An arginine on a helix of the target, the enamine deaminase RidA from Pseudomonadota, offers a binder both a positive charge and a long stem to lie against. Beside it are a leucine and a shallow stretch of alanines, bordered by glutamates and another arginine. The binder is an 81-residue miniprotein.

Target sequence: MMQYLDPERLPAPAGPYSQATRVSGPGEWLHISGQVGVNMDGTTPAAFEAQAELAWGYLAQALEAAGMDMGHVVKTTTYLVARADAAAMRAIRLRHLGAHRPASTLVLVAGLLDPAWKIEVEAVAFRPGGTH

Starting binder: SKKEYNKMPYQDLKEILKNRGFSEEELKDMGLDGDPDEHVYFKPEEFNEVIDAFVAGDREKLKKLIKKFIKKYKKEKEKNQ

Here is the predicted structure of the unmutated complex.
């Protein structure tokens, strides 16, 4: 079972996330490697929003391969290179997460492994129930 | 109910559009003249259309969609008061 926690002794979340996501009971965990905005053919789109849509789309594909969806995500961590891209990232994140507000980290980094990459996003997911 | 709309800050939408070269006058024409602390609401399917146009880089379609959906939302809000 997954629960959103916003304890009174922590500040209210400044956006569509929870201060913690509590998981209990039997189920399956999925740890998703950082996804970057690179096309299947190895090319990197120049525009941030194209890279962000690819990276979030790859998270969705990894979830689907495990029989999960975005509602099973318990934590995301997003790495951006440019502060100016945060609003676009939040808009693209919103279309993928909708009303779901898992625990979240968003940070600016000095760079990603390739200088052309503008975003990397990793996630952890959990599906309740032990039977498969 | 409240879950019928995707909620995003006016500031985020305005910043996205400014980064695409929309002027303050164009933002006002699209109905984005509210308080910076306010939010913009889109039904999920409408929001997906906006994001699709945004990802595609289709400036004119993005402008038309945002204007349409902001006007529709404002009209529905008045009707429910």
């Amino acid at each position: 079972m997954m629960q959103y926690l916003d304890p009174e002794r922590l500040p209210a979340p400044a956006g569509p996330y929870s201060q913690a996501t509590r998981v209990s009971g039997p189920g399956e965990w999925l740890h998703i490697s950082g996804q970057v905005g690179v096309n299947m053919d190895g090319t990197t789109p120049a525009a941030f929003e194209a890279q962000a849509e690819l990276a979030w789309g790859y998270l969705a594909q990894a979830l689907e391969a495990a029989g999960m969806d975005m509602g099973h995500v318990v934590k995301t961590t997003t790495y951006l290179v440019a502060r100016a891209d945060a609003a676009a990232m939040r808009a693209i994140r919103l279309r993928h997460l909708g009303a779901h507000r898992p625990a979240s980290t968003l940070v600016l980094v000095a760079g990603l492994l390739d200088p052309a990459w503008k975003i990397e996003v990793e996630a952890v997911a959990f599906r309740p129930g032990g039977t498969h | 109910s409240k879950k019928e709309y995707n909620k995003m800050p006016y500031q985020d939408l305005k910043e996205i559009l400014k980064n695409r070269g929309f002027s303050e006058e164009e933002l006002k024409d699209m109905g984005l003249d509210g308080d910076p602390d306010e939010h913009v609401y889109f039904k999920p399917e409408e929001f997906n259309e906006v994001i699709d146009a945004f990802v595609a880089g289709d400036r004119e379609k993005l402008k038309k969609l945002i204007k349409k959906f902001i006007k529709k939302y404002k009209k529905e809000k008045e009707k429910n008061q």

All structures and outcomes here are model predictions rather than experimental measurements. Each round makes substitutions in the parent, the best binder so far. At the start, the binder's third helix meets that central arginine, target Arg95, while its first helix covers target Ala87 and Ala88.

Round 1 changes phenylalanine 47 to leucine, asparagine 48 to phenylalanine and aspartate 52 to valine, all in the third helix. Phe47 rests on target Ala91, Leu94 and Arg95, and that arginine also makes a backbone hydrogen bond with Asn48 and a salt bridge with Asp52. The short version: much worse predicted binding. No reliable pose emerges, perhaps because the arginine loses polar partners as its hydrophobic cover shrinks.

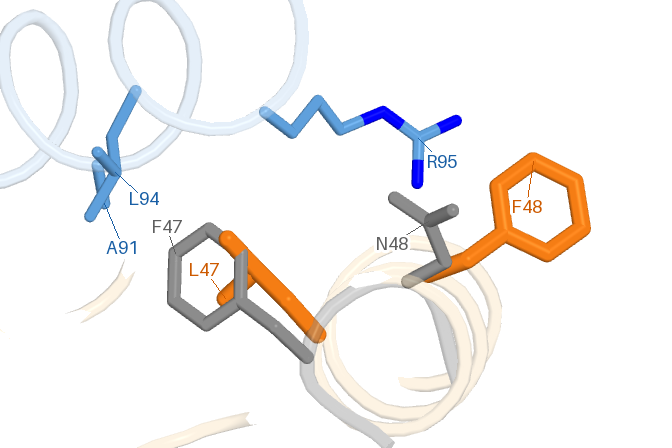
Phenylalanine 47 to leucine and asparagine 48 to phenylalanine on the parent's pose, with old side chains gray, new ones orange, and target Ala91, Leu94 and Arg95 blue. Throughout, dashed lines are the polar contacts of just the one model drawn; the discussion ignores those that don't recur across predictions.

Round 2 changes lysine 7 to valine, aspartate 52 to glutamine and phenylalanine 54 to histidine. Lys7 grazes target Leu94, Asp52 pairs with target Arg95, and Phe54 lies against target Glu49 and Ala88. The set seems strongly unfavorable to predicted binding. The binder's placement becomes uncertain, and a neutral glutamine's inability to form the salt bridge may contribute.

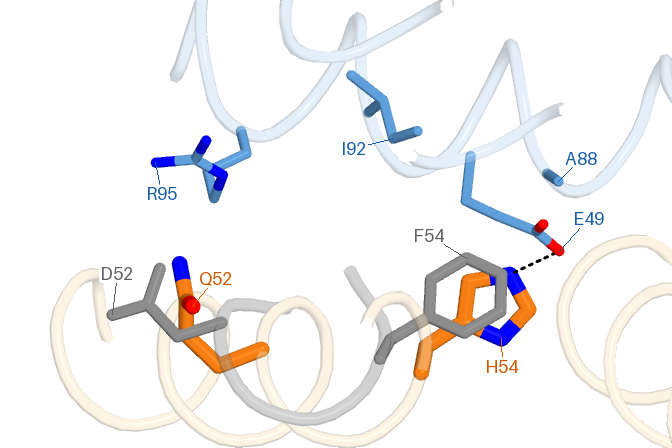
Phenylalanine 54 to histidine and aspartate 52 to glutamine, with target Glu49, Ala88, Ile92 and Arg95.

Round 3 changes aspartate 12 to glutamate, isoleucine 16 to leucine and isoleucine 51 to leucine. In the first helix, Asp12 touches target Ala87 and pairs with target Arg90, and Ile16 covers target Ala87 and Ala88. Ile51 meets target Ala91 and Arg95. The variant is expected to bind far less avidly than the parent. It has no dependable pose despite conserved chemistry, suggesting that side-chain shape matters here.

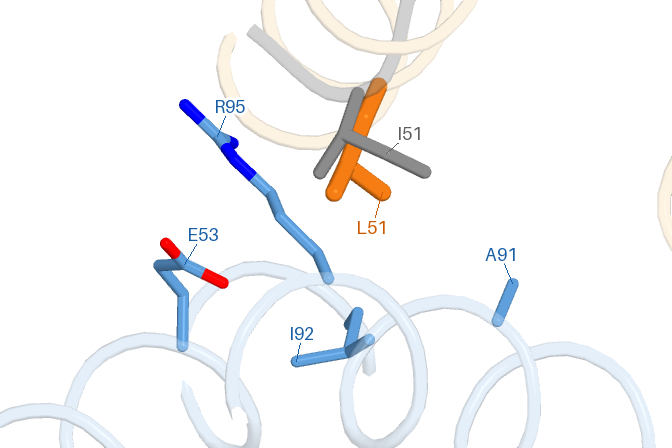
Isoleucine 51 to leucine, with target Glu53, Ala91, Ile92 and Arg95.

Round 4 evaluates phenylalanine 47 to glutamate and valine 55 to leucine. Phe47 covers target Ala91, Leu94 and Arg95, and Val55 touches target Glu53. This binder is predicted to bind much more weakly than the parent. It finds no clear seat, plausibly because burying a charge against a largely nonpolar patch is costly.

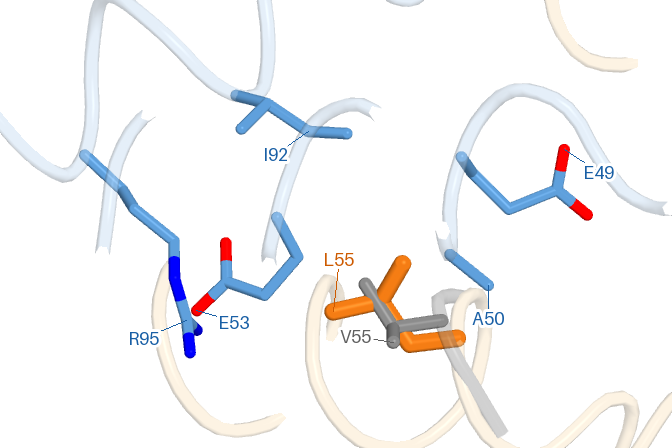
Valine 55 to leucine on the parent's pose, with target Glu49, Ala50, Glu53, Ile92 and Arg95.

Round 5 changes isoleucine 16 to leucine, arginine 20 to valine, asparagine 48 to lysine and isoleucine 70 to leucine. Ile16 sits on the target's alanines, Arg20 forms a salt bridge with target Glu49, and Asn48 bonds to target Arg95. Ile70, in the fourth helix, has no lasting contact. In short, modelled binding is much worse. The pose is unresolved, and possible causes include the removed salt bridge and a new positive charge near target Arg95.

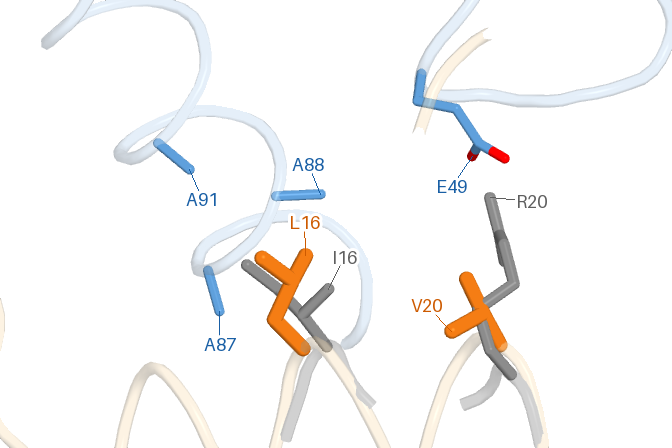
Isoleucine 16 to leucine and arginine 20 to valine on the parent's pose, with target Glu49, Ala87, Ala88 and Ala91.

Round 6 changes aspartate 12 to asparagine, isoleucine 16 to valine, phenylalanine 47 to tryptophan and aspartate 52 to proline. The aspartates pair with target Arg90 and Arg95, while Ile16 and Phe47 cover the nonpolar stretch. These substitutions appear highly unfavorable to modelled binding. No convincing complex forms. Both acidic partners are gone, and proline may also distort the third helix.

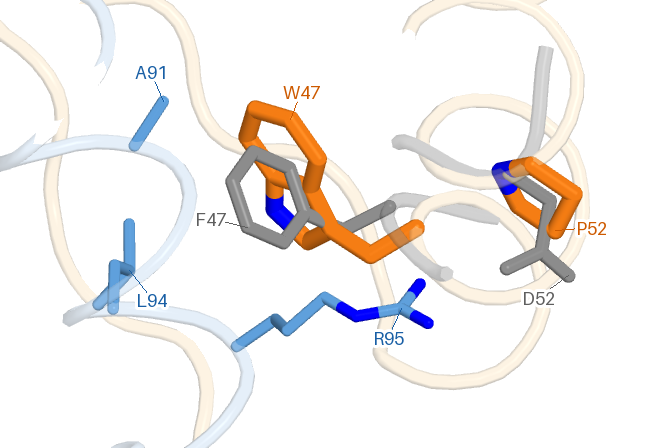
Phenylalanine 47 to tryptophan and aspartate 52 to proline on the parent's pose, with target Ala91, Leu94 and Arg95.

Round 7 changes valine 50 to isoleucine, phenylalanine 54 to leucine and lysine 75 to glutamate. Only Phe54 steadily touches the target, at Glu49 and Ala88. The variant is predicted to bind more avidly, and it becomes the parent. Leu54 keeps the contact with target Glu49 but not Ala88, while Ile50 and Glu75 stay off the interface. A smaller side chain may let the helix settle better, though the contacts alone do not explain the gain.

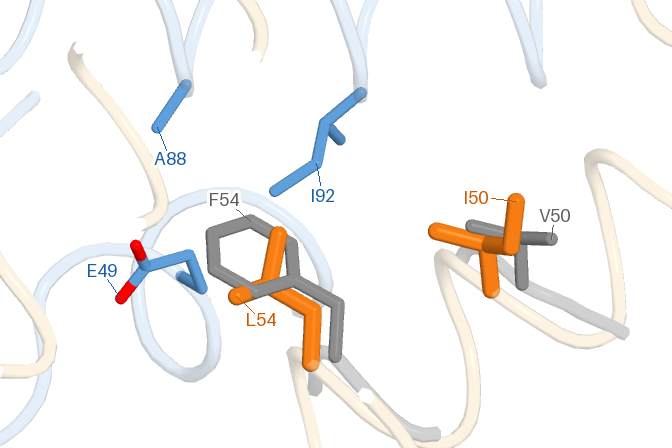
Phenylalanine 54 to leucine and valine 50 to isoleucine, with target Glu49, Ala88 and Ile92.

Round 8 evaluates isoleucine 16 to valine, aspartate 52 to alanine and valine 55 to glutamate. Ile16 covers the target's alanines, Asp52 pairs with target Arg95, and Val55 now touches target Glu49 and Glu53. Predicted binding is much weaker than the parent's. The binder cannot be placed reliably, possibly because it gives up a salt bridge and brings an acid close to the target's glutamates.

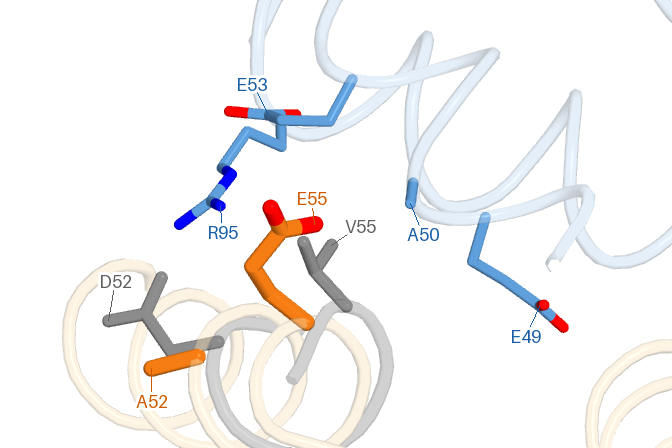
Valine 55 to glutamate and aspartate 52 to alanine on the parent's pose, with target Glu49, Ala50, Glu53 and Arg95.

Round 9 changes methionine 8 to isoleucine and lysine 43 to glutamate. Met8, on the first strand, brushes target Ala91, and Lys43, in a loop, has no stable contact. The short version: better predicted binding, so both carry forward. Ile8 lightly touches target Ala91 and Leu94, while Glu43 gains no partner. The branched side chain may suit the nonpolar patch, or the charge reversal may help indirectly.

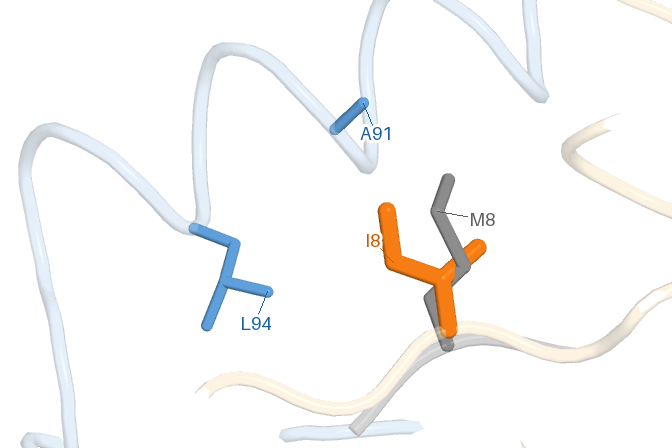
Methionine 8 to isoleucine, with target Ala91 and Leu94.

Round 10 changes lysine 3 to glutamate, asparagine 6 to alanine, arginine 20 to glutamine and tyrosine 41 to glutamate. Asn6 rests on target Leu94 and Arg20 pairs with target Glu49, while Lys3 and Tyr41 make no consistent contact. The combination seems favorable to predicted binding and becomes the parent. Gln20 now hydrogen bonds to target Glu49, Ala6 grazes target Leu94, and Glu3 just reaches target Ala99. The salt bridge at position 20 is evidently replaceable. As in rounds 7 and 9, the binder grows more negative, which may help, although no substitution is tested alone.

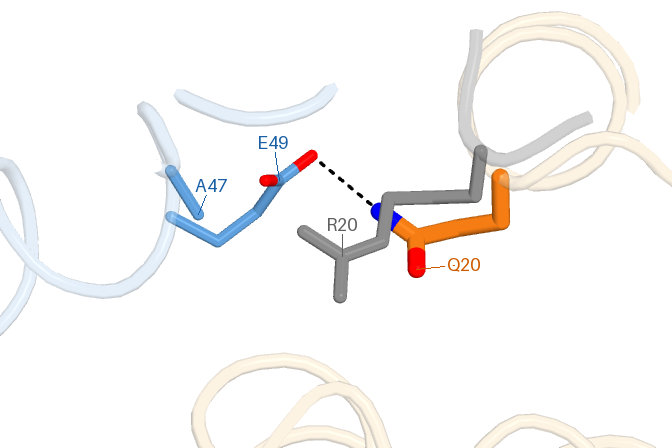
Arginine 20 to glutamine, with target Ala47 and Glu49.

Round 11 changes aspartate 12 to leucine, glutamate 15 to valine, phenylalanine 47 to methionine and asparagine 48 to aspartate. Asp12 pairs with target Arg90, Glu15 skims target Ala87, and Phe47 and Asn48 both engage target Arg95. In brief, computed binding is far worse. No trustworthy pose remains, perhaps reflecting the combined loss of a salt bridge and an aromatic face.

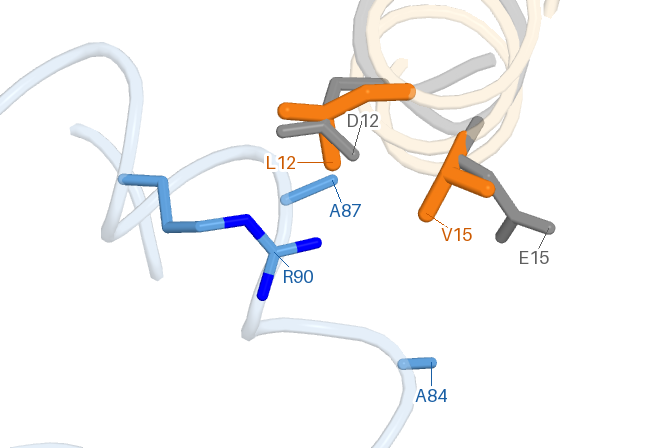
Aspartate 12 to leucine and glutamate 15 to valine on the parent's pose, with target Ala84, Ala87 and Arg90.

Round 12 changes asparagine 48 to leucine and isoleucine 51 to valine. Asn48 makes the backbone hydrogen bond with target Arg95, and Ile51 lies on target Ala91 and Arg95. In the parent, the pair seems very unfavorable to computed binding. The docking becomes uncertain. Valine may leave a gap, and leucine may be a poor fit for a polar position.

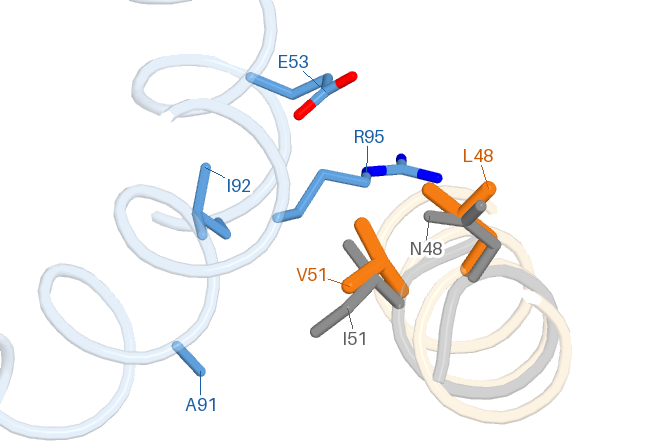
Isoleucine 51 to valine and asparagine 48 to leucine on the parent's pose, with target Glu53, Ala91, Ile92 and Arg95.

Round 13 changes alanine 6 to glycine, tyrosine 10 to proline and glutamate 45 to lysine. Ala6 grazes target Leu94, and the others, in the first and third helices, have no regular contact. The variant is predicted to bind much less avidly than the parent. Contacts at these positions are unchanged, but Phe47 loses its hold on target Ala91. The harm may be indirect, with glycine and proline unsettling the backbone that supports the interface.

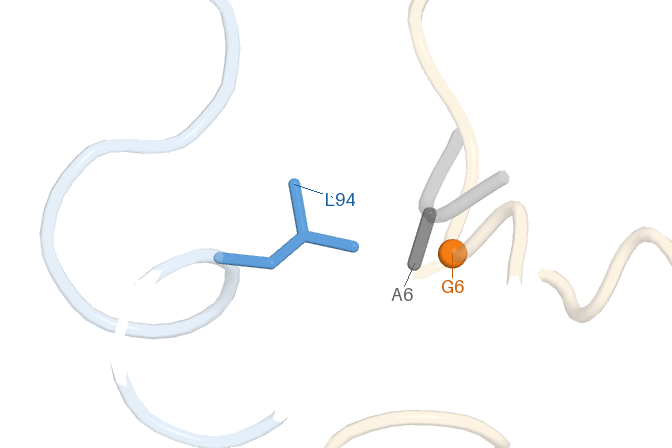
Alanine 6 to glycine, with target Leu94.

Round 14 evaluates aspartate 12 to tyrosine, isoleucine 16 to valine and valine 55 to tyrosine. On the target, Asp12 meets Ala87 and Arg90, Ile16 meets Ala87 and Ala88, and Val55 meets Glu53. This binder is expected to bind far more weakly than the parent. It has no well-defined pose. The bulky rings may crowd the interface, and target Arg90 loses its acidic partner.

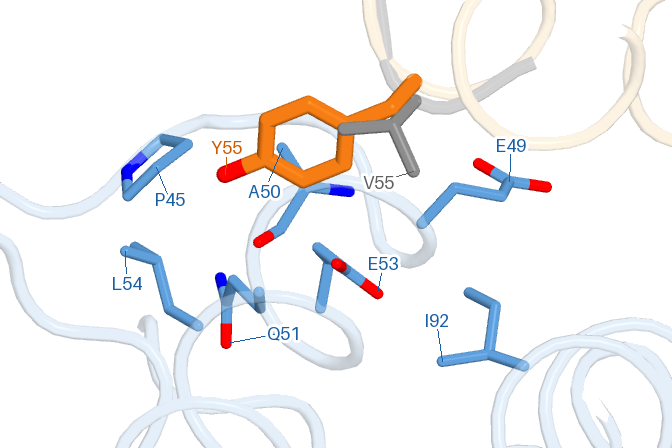
Valine 55 to tyrosine on the parent's pose, with target Pro45, Glu49, Ala50, Gln51, Glu53, Leu54 and Ile92.

Round 15 changes glutamate 3 to isoleucine, aspartate 12 to glutamate and phenylalanine 47 to leucine. Glu3 brushes target Ala99, Asp12 meets target Ala87 and Arg90, and Phe47 spans target Ala91, Leu94 and Arg95. The short version: worse predicted binding. Ile3 makes no stable contact, while Glu12 keeps the aspartate's contacts, salt bridge included. Leu47 no longer reaches target Ala91, although Ile51 picks up target Ile92. Leucine may simply cover too little of the patch, but the other substitutions could share the blame.

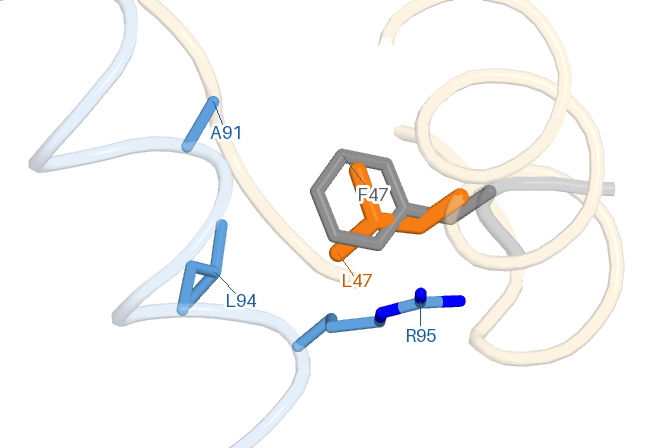
Phenylalanine 47 to leucine, with target Ala91, Leu94 and Arg95.

Round 16 changes alanine 6 to phenylalanine and leucine 54 to phenylalanine. Ala6 skims target Leu94, and Leu54 lies against target Glu49. The pair seems strongly unfavorable to predicted binding, and no credible pose results. The starting design docks with Phe54, so crowding at position 6 is a reasonable suspicion, though the reversion may also cost something.

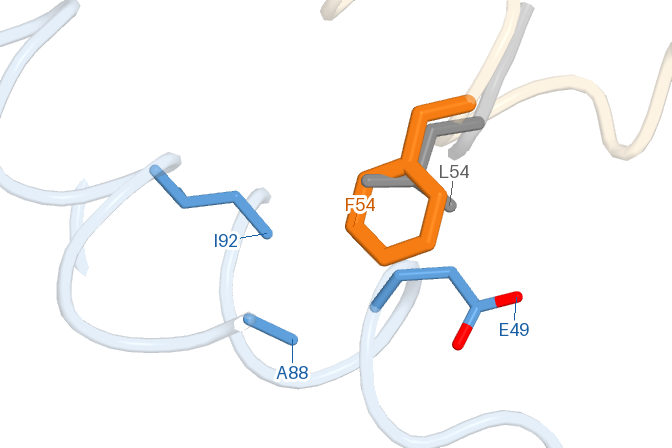
Leucine 54 to phenylalanine, with target Glu49, Ala88 and Ile92.

The best design is the round 10 variant, which is predicted to bind far better than the start. It carries Ile50, Leu54 and Glu75 from round 7, Ile8 and Glu43 from round 9, and Glu3, Ala6, Gln20 and Glu41 from round 10.

Final binder: SKEEYAKIPYQDLKEILKNQGFSEEELKDMGLDGDPDEHVEFEPEEFNEIIDALVAGDREKLKKLIKKFIKKYKEEKEKNQ

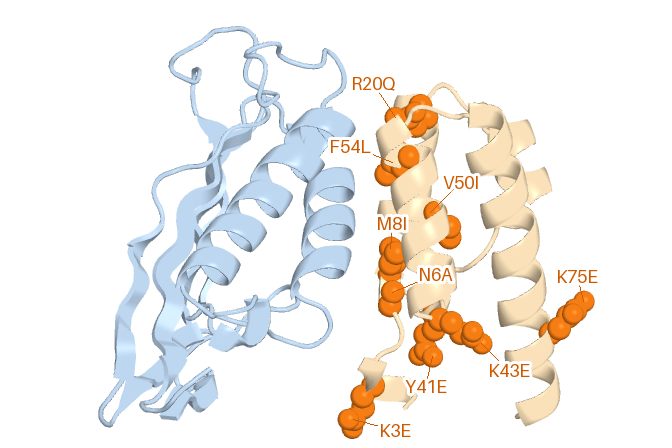
The final complex, with the target pale blue, the binder pale orange and side chains that differ from the start as orange spheres.

The predictions favor a closely fitted hydrophobic center: Phe47 and Ile51 over target Ala91 and Arg95, Ile16 on target Ala87 and Ala88, and Ile8 joining Phe47 at target Leu94. Around it, they favor acids at binder positions 12 and 52 for target Arg90 and Arg95. Hydrogen bonds complete the rim, linking Asn48 to target Arg95, Asn19 to the backbone of target Ala84, and Gln20 to target Glu49. The modest aliphatic side chains of Leu54 and Val55 suit the edge at target Glu49 and Glu53.

Because substitutions always come in groups, the lessons for single positions remain inferences. The predictions disfavor sets that remove the interface aspartates, reshape Ile16, Phe47 or Ile51, replace Asn48, add bulk at position 6, add bulk or charge at position 55, or put proline in a helix. They favor keeping the center intact while adjusting its margins and adding negative charge away from the main contacts.